# Tuning a nanobody against a phage tail terminator

The surface this nanobody covers lies on the tail terminator protein of a tailed phage (Caudoviricetes). It consists mainly of two helices and the loops beside them, with small nonpolar side chains set among histidines and charged residues.

Target sequence: MSDPYAELVSYLHEAGQVVYTELPHDAPLHRLPCIDLQPAGPDVRLGGLNALGGDLVSIDVDLYVPVAYWQAGKAAEHARALRHHLSRFRIQSMCVVDVTRPKKLPDRNEHIRRLGMTATLAVMA

Starting nanobody: DVQLQASGGGSVQAGGSLRLSCVASQNISSNDAVGWYRQVPGSQRERVALIMGDFINYAGSVEGRFTISRDNAKNSIYLQMNNLKPEDSAVYYCRAILYNDYWGQGTQVTVSS

In silico complex, binder last:
């Protein structure tokens, strides 16, 4: 059974992105821009499906950038391109079926800004 | 179907410059990931530079010497290569990651001492 996190990490790495599934204490300060992938709630059974066994898996995709990158408007363009790229993800066992519009997340650090989106994958058993 | 035509390779002495061009047969959005790769015989292709939106990634060995750019009006992707070294000798391929993965035919770069 394919792991959707491992598959997304590989896919994003092919597009030159720095990706984490567990963000280290100080990693954002050294490797920005970067992407953090986290669960966005419980997996749900594929709706309406007498058809195929499978789940909808929702993953939060959070883009971390330096303040200067944000102020230059680069973060918005990066997130837009990232959303476009994620929307094309498809392999034999899973595909992205929806990616929400990127939105600003609350600041937790004066040096870092964040844009978040949620990718929903249809994952076959 | 998308075709990518790479050009601009050639022979140059160490310290010289070359500019590679890649023309796509269809529009490539600024949101698409496009880039340049290189390969020497017997080795895997390695990423040299990639651009997606305003994000650019360079291989460490070329950072500061190479510059990727695109001109969306001309459906073109460029690689400006300065201060070339013999180690940069390879076949250079352009790549576009769209609904499918497309590669150019390659252009030879040869850097002599």
């Amino acid at each position: 059974m394919s792991d959707p996190y491992a598959e997304l990490v590989s896919y994003l790495h092919e597009a030159g992105q720095v990706v984490y599934t567990e963000l280290p204490h100080d990693a954002p300060l050294h490797r920005l821009p970067c992407i953090d992938l986290q669960p966005a709630g419980p997996d749900v059974r594929l709706g309406g499906l007498n058809a195929l066994g499978g789940d909808l898996v929702s993953i939060d995709v959070d883009l971390y950038v330096p303040v200067a990158y944000w102020q230059a408007g680069k973060a918005a363009e990066h997130a837009r391109a990232l959303r476009h790229h994620l929307s094309r993800f498809r392999i034999q066992s899973m595909c992205v079926v929806d990616v929400t519009r990127p939105k600003k997340l609350p600041d937790r650090n004066e040096h870092i800004r964040r844009l978040g989106m949620t990718a929903t994958l249809a994952v076959m058993a | 179907d998308v075709q990518l035509q790479a050009s601009g390779g050639g022979s140059v002495q160490a310290g010289g410059s070359l500019r590679l061009s890649c023309v796509a047969s269809q529009n490539i959005s600024s949101n698409d990931a496009v880039g340049w790769y290189r390969q020497v015989p017997g080795s895997q292709r390695e990423r040299v530079a990639l651009i997606m939106g305003d994000f650019i990634n360079y291989a460490g060995s070329v950072e500061g010497r190479f510059t990727i750019s695109r001109d969306n009006a001309k459906n073109s992707i460029y690689l400006q290569m300065n201060n070339l070294k013999p180690e940069d000798s390879a076949v250079y391929y352009c790549r576009a990651i769209l609904y499918n993965d497309y590669w150019g035919q390659g252009t030879q770069v040869t850097v002599s001492s």

Structures and outcomes here are all computed, so read every effect on binding as a prediction. Numbering runs sequentially along each chain rather than following an antibody scheme. Each candidate carries one mutation and is compared with the reference, the best design so far, which is initially the starting nanobody.

## Methionine 52 to lysine

What happens when methionine 52, in CDR2, changes to lysine? The mutation is expected to hurt badly. Met52 rests against the target's Ala81, Leu82 and His85, whereas the candidate has no reliable placement. Lysine is similarly long and flexible, but its charge is probably costly in this largely nonpolar patch.

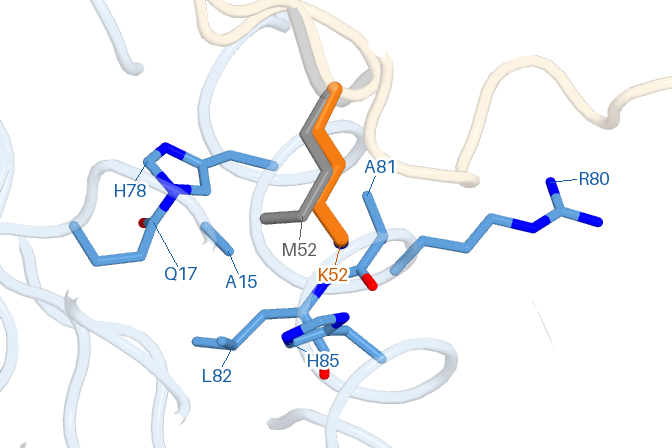
Methionine 52 to lysine, overlaid on the earlier pose near Ala81, Leu82 and His85, with the old side chain gray, the new one orange and target residues blue. Here and below, any dashes link polar atoms that lie close in one sampled model; some don't hold up in repeat predictions, and the text doesn't count them.

## Phenylalanine 55 to arginine

How does phenylalanine 55 to arginine, also in CDR2, fare? A large loss is expected. The ring of Phe55 lies among the target's Gly16, Gln17, Pro33 and His78, and with arginine the binding mode becomes uncertain. A flexible, charged chain may be a poor substitute for that flat face.

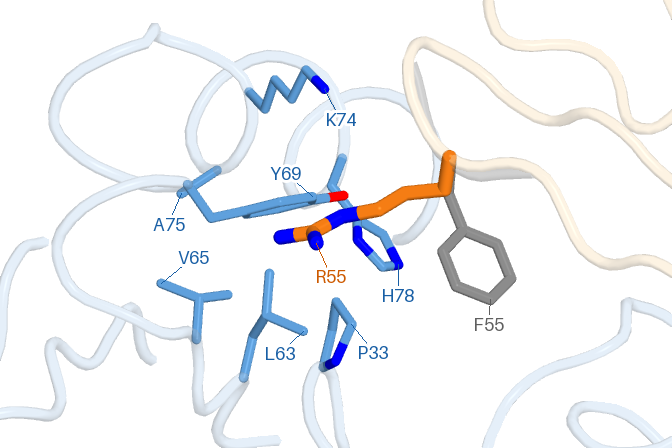
Phenylalanine 55 to arginine, overlaid on the earlier pose near the target's Pro33, Tyr69 and His78.

## Isoleucine 97 to asparagine

In CDR3, what does isoleucine 97 to asparagine do? It is expected to hurt severely. Ile97 only grazes the target's Glu14, His85 and Arg88, yet the candidate finds no dependable pose. Such light contacts hardly explain the loss, though nonpolar bulk may matter here.

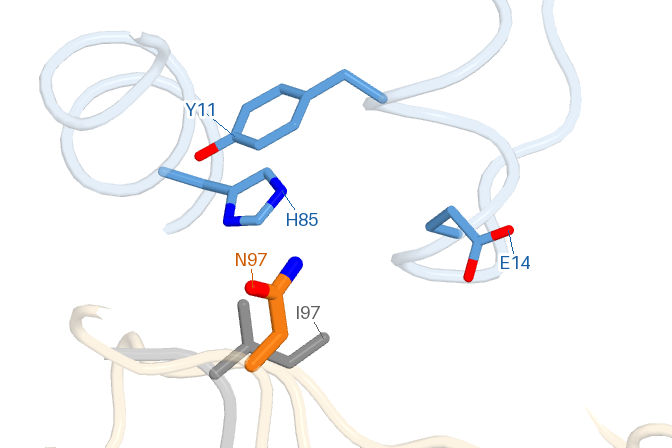
Isoleucine 97 to asparagine, with the target's Tyr11, Glu14 and His85.

## Asparagine 31 to tryptophan

What follows from changing asparagine 31, in CDR1, to tryptophan? This is expected to hurt. Asn31 sits against the target's Ala81 and His84, while the tryptophan candidate cannot be placed with confidence. Its large, rigid double ring may be difficult to fit against the helix.

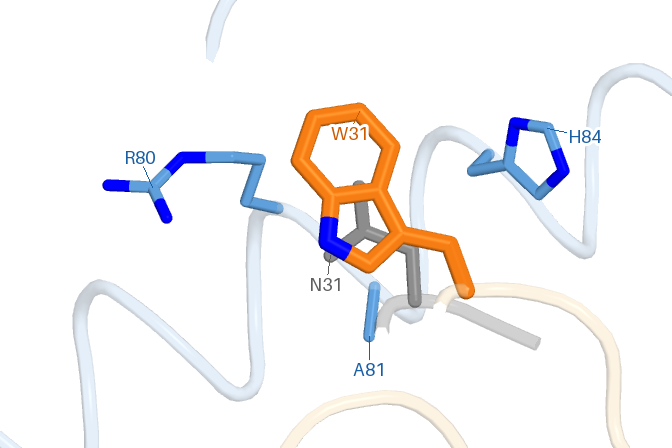
Asparagine 31 to tryptophan, with the target's Arg80, Ala81 and His84.

## Leucine 98 to glycine

Does leucine 98 to glycine, in CDR3, make a difference? Binding is expected to suffer. Leu98 just brushes the target's Arg88, and without it the pose is unreliable. Glycine allows more backbone motion, so a looser loop could matter more than the missing contact.

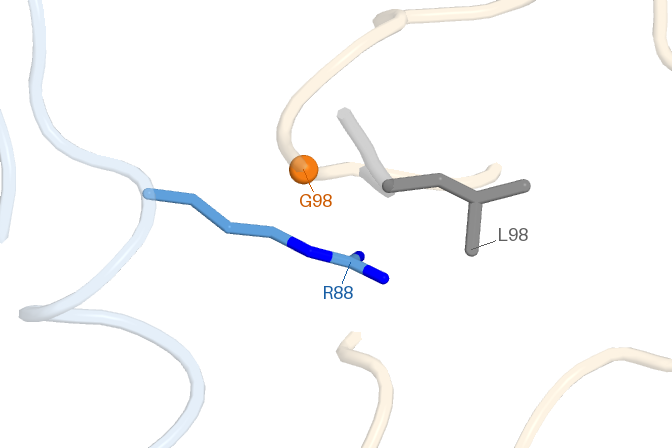
Leucine 98 to glycine, overlaid on the earlier pose near the target's Arg88.

## Isoleucine 97 to valine

What about isoleucine 97 to valine? It is expected to hurt a great deal. The faint contacts with the target's Glu14, His85 and Arg88 give way to an uncertain pose. Valine is nonpolar but one carbon smaller, which suggests that this position needs size as well as hydrophobicity.

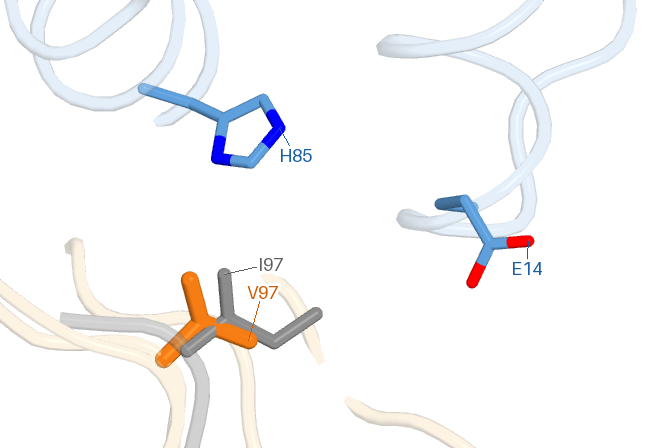
Isoleucine 97 to valine, overlaid on the earlier pose near the target's Glu14 and His85.

## Asparagine 31 to leucine

Where does asparagine 31 to leucine lead? It is expected to help, and this candidate becomes the reference. Leu31 keeps the contacts with the target's Ala81 and His84 and adds Arg80. Leucine resembles asparagine in shape but is nonpolar, so it probably suits alanine and the carbon stem of arginine without tryptophan's bulk.

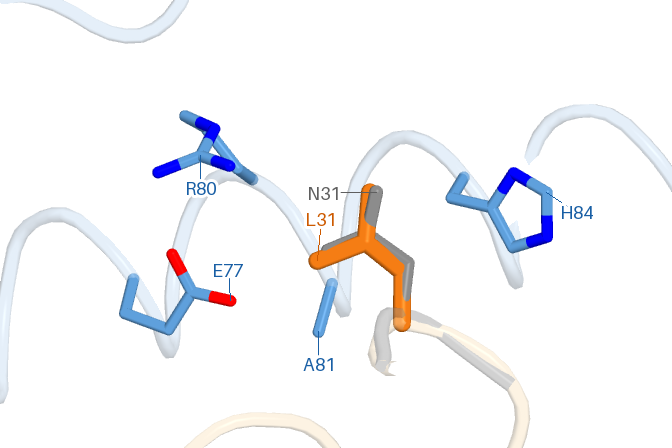
Asparagine 31 to leucine, with the target's Glu77, Arg80, Ala81 and His84.

## Arginine 95 to valine

With Leu31 in place, what does arginine 95 to valine, in CDR3, do? The mutation is expected to hurt. Arg95 forms a salt bridge with the target's Glu14, but valine makes no lasting contact, and the nanobody shifts. Leu31 trades the target's Ala81 and His84 for Glu77, and the nanobody's Asp32 loses its hydrogen bond to His84. Fresh contacts, from Met52 to the target's His78 and from Leu98 to its Ala81, apparently do not compensate.

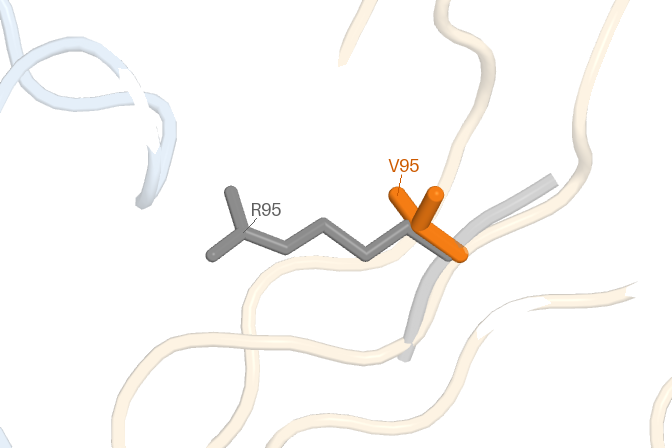
Arginine 95 to valine, with the old binder laid onto the new pose and no target residue near enough to draw.

## Phenylalanine 55 to isoleucine

How does the design respond to phenylalanine 55 to isoleucine? Predicted binding falls steeply. The ring's seat by the target's Pro33 and His78 is replaced by no trustworthy pose. Isoleucine is uncharged and hydrophobic, so arginine's charge is unlikely to be the whole story at this position.

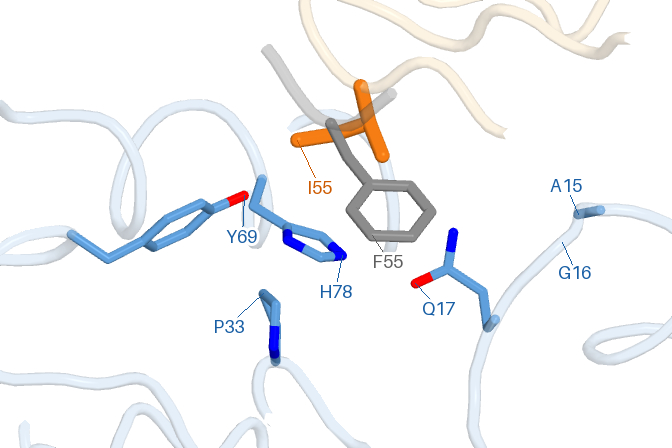
Phenylalanine 55 to isoleucine, with the target's Gly16, Gln17, Pro33 and His78.

## Phenylalanine 55 to leucine

And phenylalanine 55 to leucine? This too is expected to hurt badly, and the pose is again in doubt. Leucine branches at the same carbon as phenylalanine but lacks its flat face. All three replacements point to a need for an aromatic ring beside the target's Pro33 and His78.

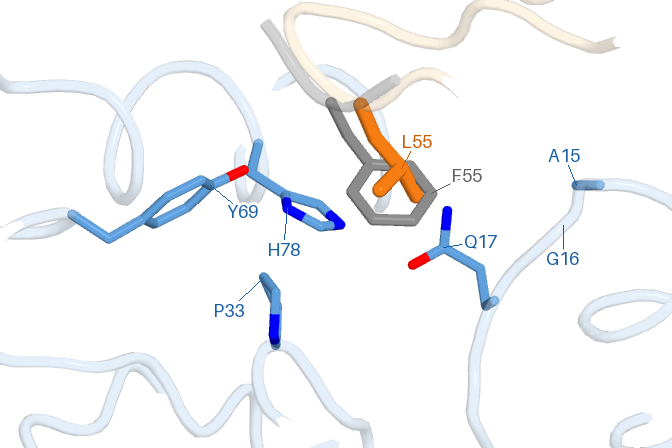
Phenylalanine 55 to leucine, with the target's Gly16, Gln17, Pro33 and His78.

## Aspartate 32 to threonine

What is the effect of aspartate 32 to threonine, in CDR1? Severe harm to binding is expected. Asp32 hydrogen-bonds to the target's His84 and forms a salt bridge with Arg88, whereas the candidate has no convincing pose. Threonine can hydrogen-bond but carries no charge, so it probably cannot serve both partners.

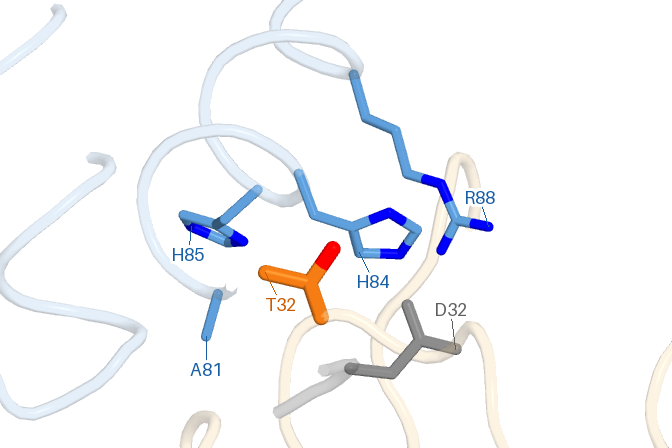
Aspartate 32 to threonine, overlaid on the earlier pose near the target's His84 and Arg88.

## Serine 29 to glycine

How does serine 29 to glycine, in the same loop, turn out? It is expected to hurt. Neither residue touches the target consistently, so contacts do not explain the result. Extra flexibility in CDR1 is one possibility.

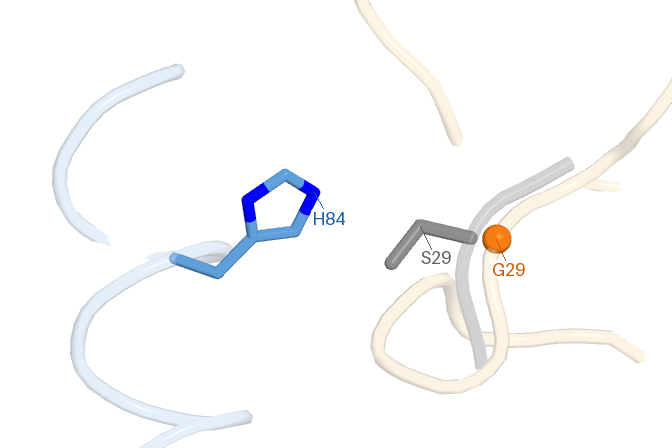
Serine 29 to glycine, with the target's His84.

## Leucine 31 to valine

What comes of leucine 31 to valine? A sharp decline is expected. Leu31 covers the target's Arg80, Ala81 and His84, but valine leaves the pose unresolved. Shorter and branched next to the backbone, it may not reach the helix as leucine and asparagine do.

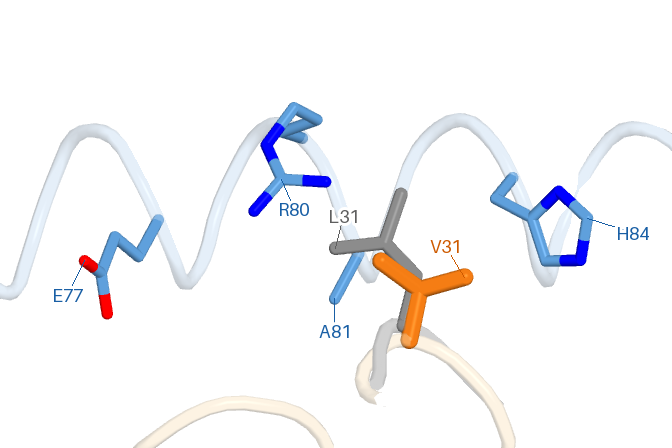
Leucine 31 to valine, with the target's Glu77, Arg80, Ala81 and His84.

## Aspartate 32 to glutamate

Does aspartate 32 to glutamate change the picture? It is expected to hurt. Glu32 holds neither His84 nor Arg88 on the target, and the nanobody moves, with Leu31 leaving Arg80, Ala81 and His84 for Glu77. Met52 gains the target's His78, and the nanobody's Asp54 forms a salt bridge with Lys74. Because the charge at position 32 is unchanged, side-chain length seems to matter too.

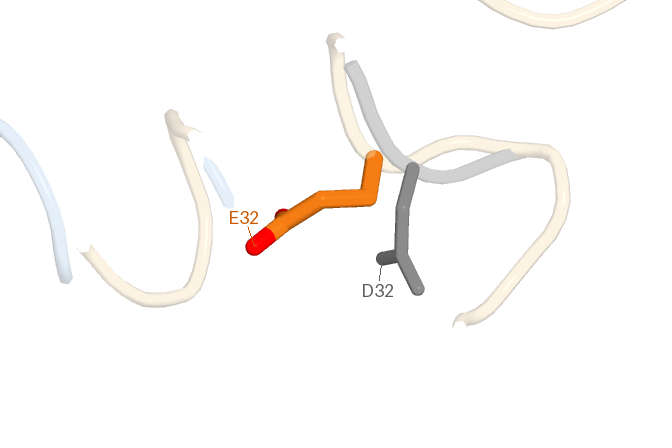
Aspartate 32 to glutamate, with the old binder laid onto the new pose and no target residue near enough to draw.

## Leucine 50 to alanine

Back in CDR2, what does leucine 50 to alanine do? The mutation is expected to help, giving a new reference. Ala50 still touches the target's Ala15, as leucine does. The nanobody's Ile97 now rests against the target's Glu14, while Asp54 lets go of Lys74 and Glu77. The smaller side chain may let the nanobody settle closer around Glu14 and Ala15.

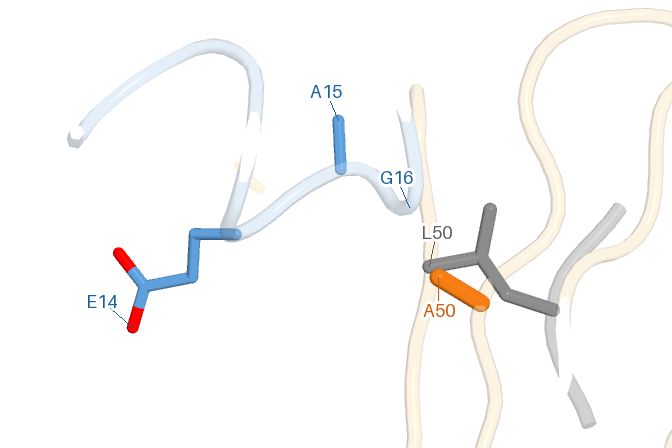
Leucine 50 to alanine, with the target's Glu14, Ala15 and Gly16.

## Isoleucine 97 to phenylalanine

With Leu31 and Ala50 present, how does isoleucine 97 to phenylalanine fare? It is expected to help and is carried into the reference. Ile97 by now lies against the target's Glu14, Ala15 and His85, and Phe97 meets the same residues. The ring probably fills that space more completely, consistent with the predicted losses for the smaller valine and asparagine.

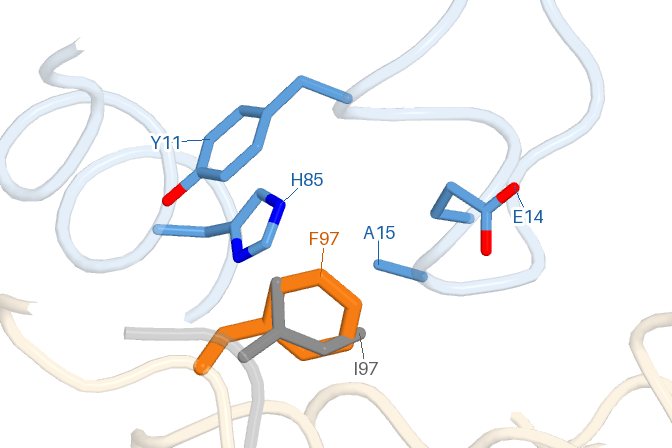
Isoleucine 97 to phenylalanine, with the target's Tyr11, Glu14, Ala15 and His85.

## Aspartate 32 to glycine

What happens with aspartate 32 to glycine? This is expected to hurt greatly. The hydrogen bond to the target's His84 and the salt bridge to Arg88 dwindle to a glancing touch on His84, and Leu31 loses Ala81. The nanobody's Arg95 regains a salt bridge with Glu14, which the reference now lacks, but this seems a poor exchange for the short acidic anchor.

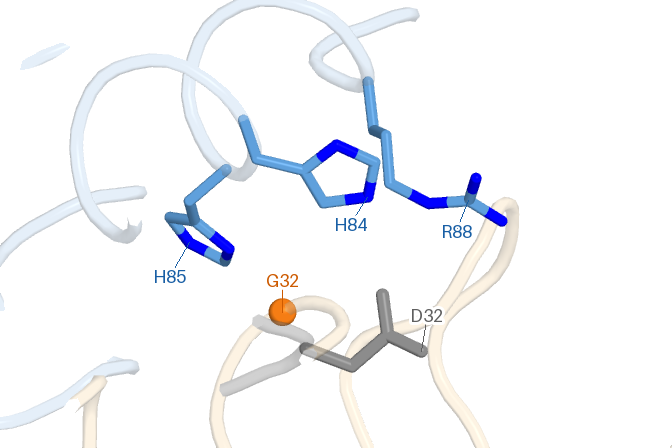
Aspartate 32 to glycine, with the target's His84, His85 and Arg88.

## Glycine 53 to tyrosine

What does glycine 53 to tyrosine, in CDR2, bring? The expected effect is a heavy loss. Gly53 skims the target's Glu77 and Ala81, while Tyr53 leans on Glu77, and Arg95 again pairs with the target's Glu14. These added contacts do not account for the outcome. The ring may crowd the helix, or the loop may need a backbone shape that glycine adopts easily.

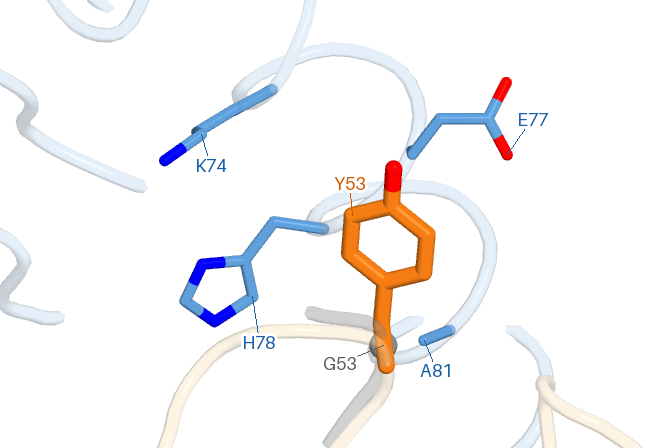
Glycine 53 to tyrosine, with the target's Lys74, Glu77, His78 and Ala81.

## The resulting design

The best design combines asparagine 31 to leucine, leucine 50 to alanine and isoleucine 97 to phenylalanine. It is predicted to bind far better than the starting nanobody, with a confidently modeled interface.

Final nanobody: DVQLQASGGGSVQAGGSLRLSCVASQNISSLDAVGWYRQVPGSQRERVAAIMGDFINYAGSVEGRFTISRDNAKNSIYLQMNNLKPEDSAVYYCRAFLYNDYWGQGTQVTVSS

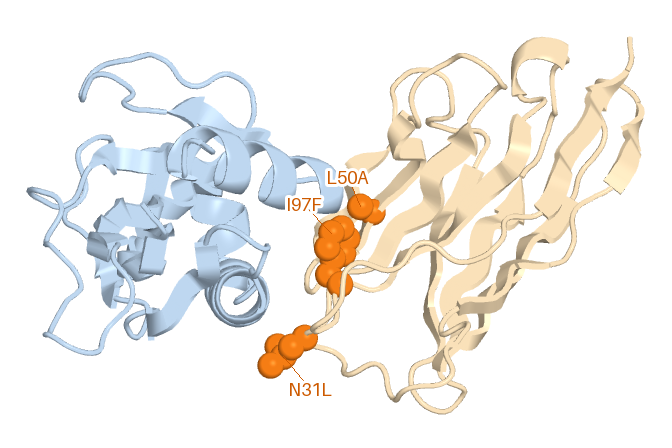
The whole final complex, with the target pale blue, the nanobody pale orange and the side chains that differ from the start as orange spheres.

## What this target wants from a binder

Along the target's helix from Arg80 to Arg88, the predictions favor a medium-sized nonpolar leucine at nanobody position 31, a short acidic aspartate at 32 to hold His84 and Arg88, and an uncharged methionine at 52 against Ala81, Leu82 and His85. They favor phenylalanine at 55, beside the target's Pro33 and His78, and at 97, over Glu14, Ala15 and His85. Positions 50 and 53 do better small.

The final model also has hydrogen bonds from the nanobody's Tyr37, Arg47 and Asn57 to the target backbone at Glu14, His13 and Gly16, respectively, and Tyr99 lies against the target's Arg88. These positions are untested by mutation.

The predictions argue against positive charge at 52 or 55, losing the ring at 55, shrinking 97, valine or tryptophan at 31, and replacing Asp32, even with glutamate. They also discourage valine at 95 and glycine at 29 or 98, so a residue with little target contact is not necessarily free to change.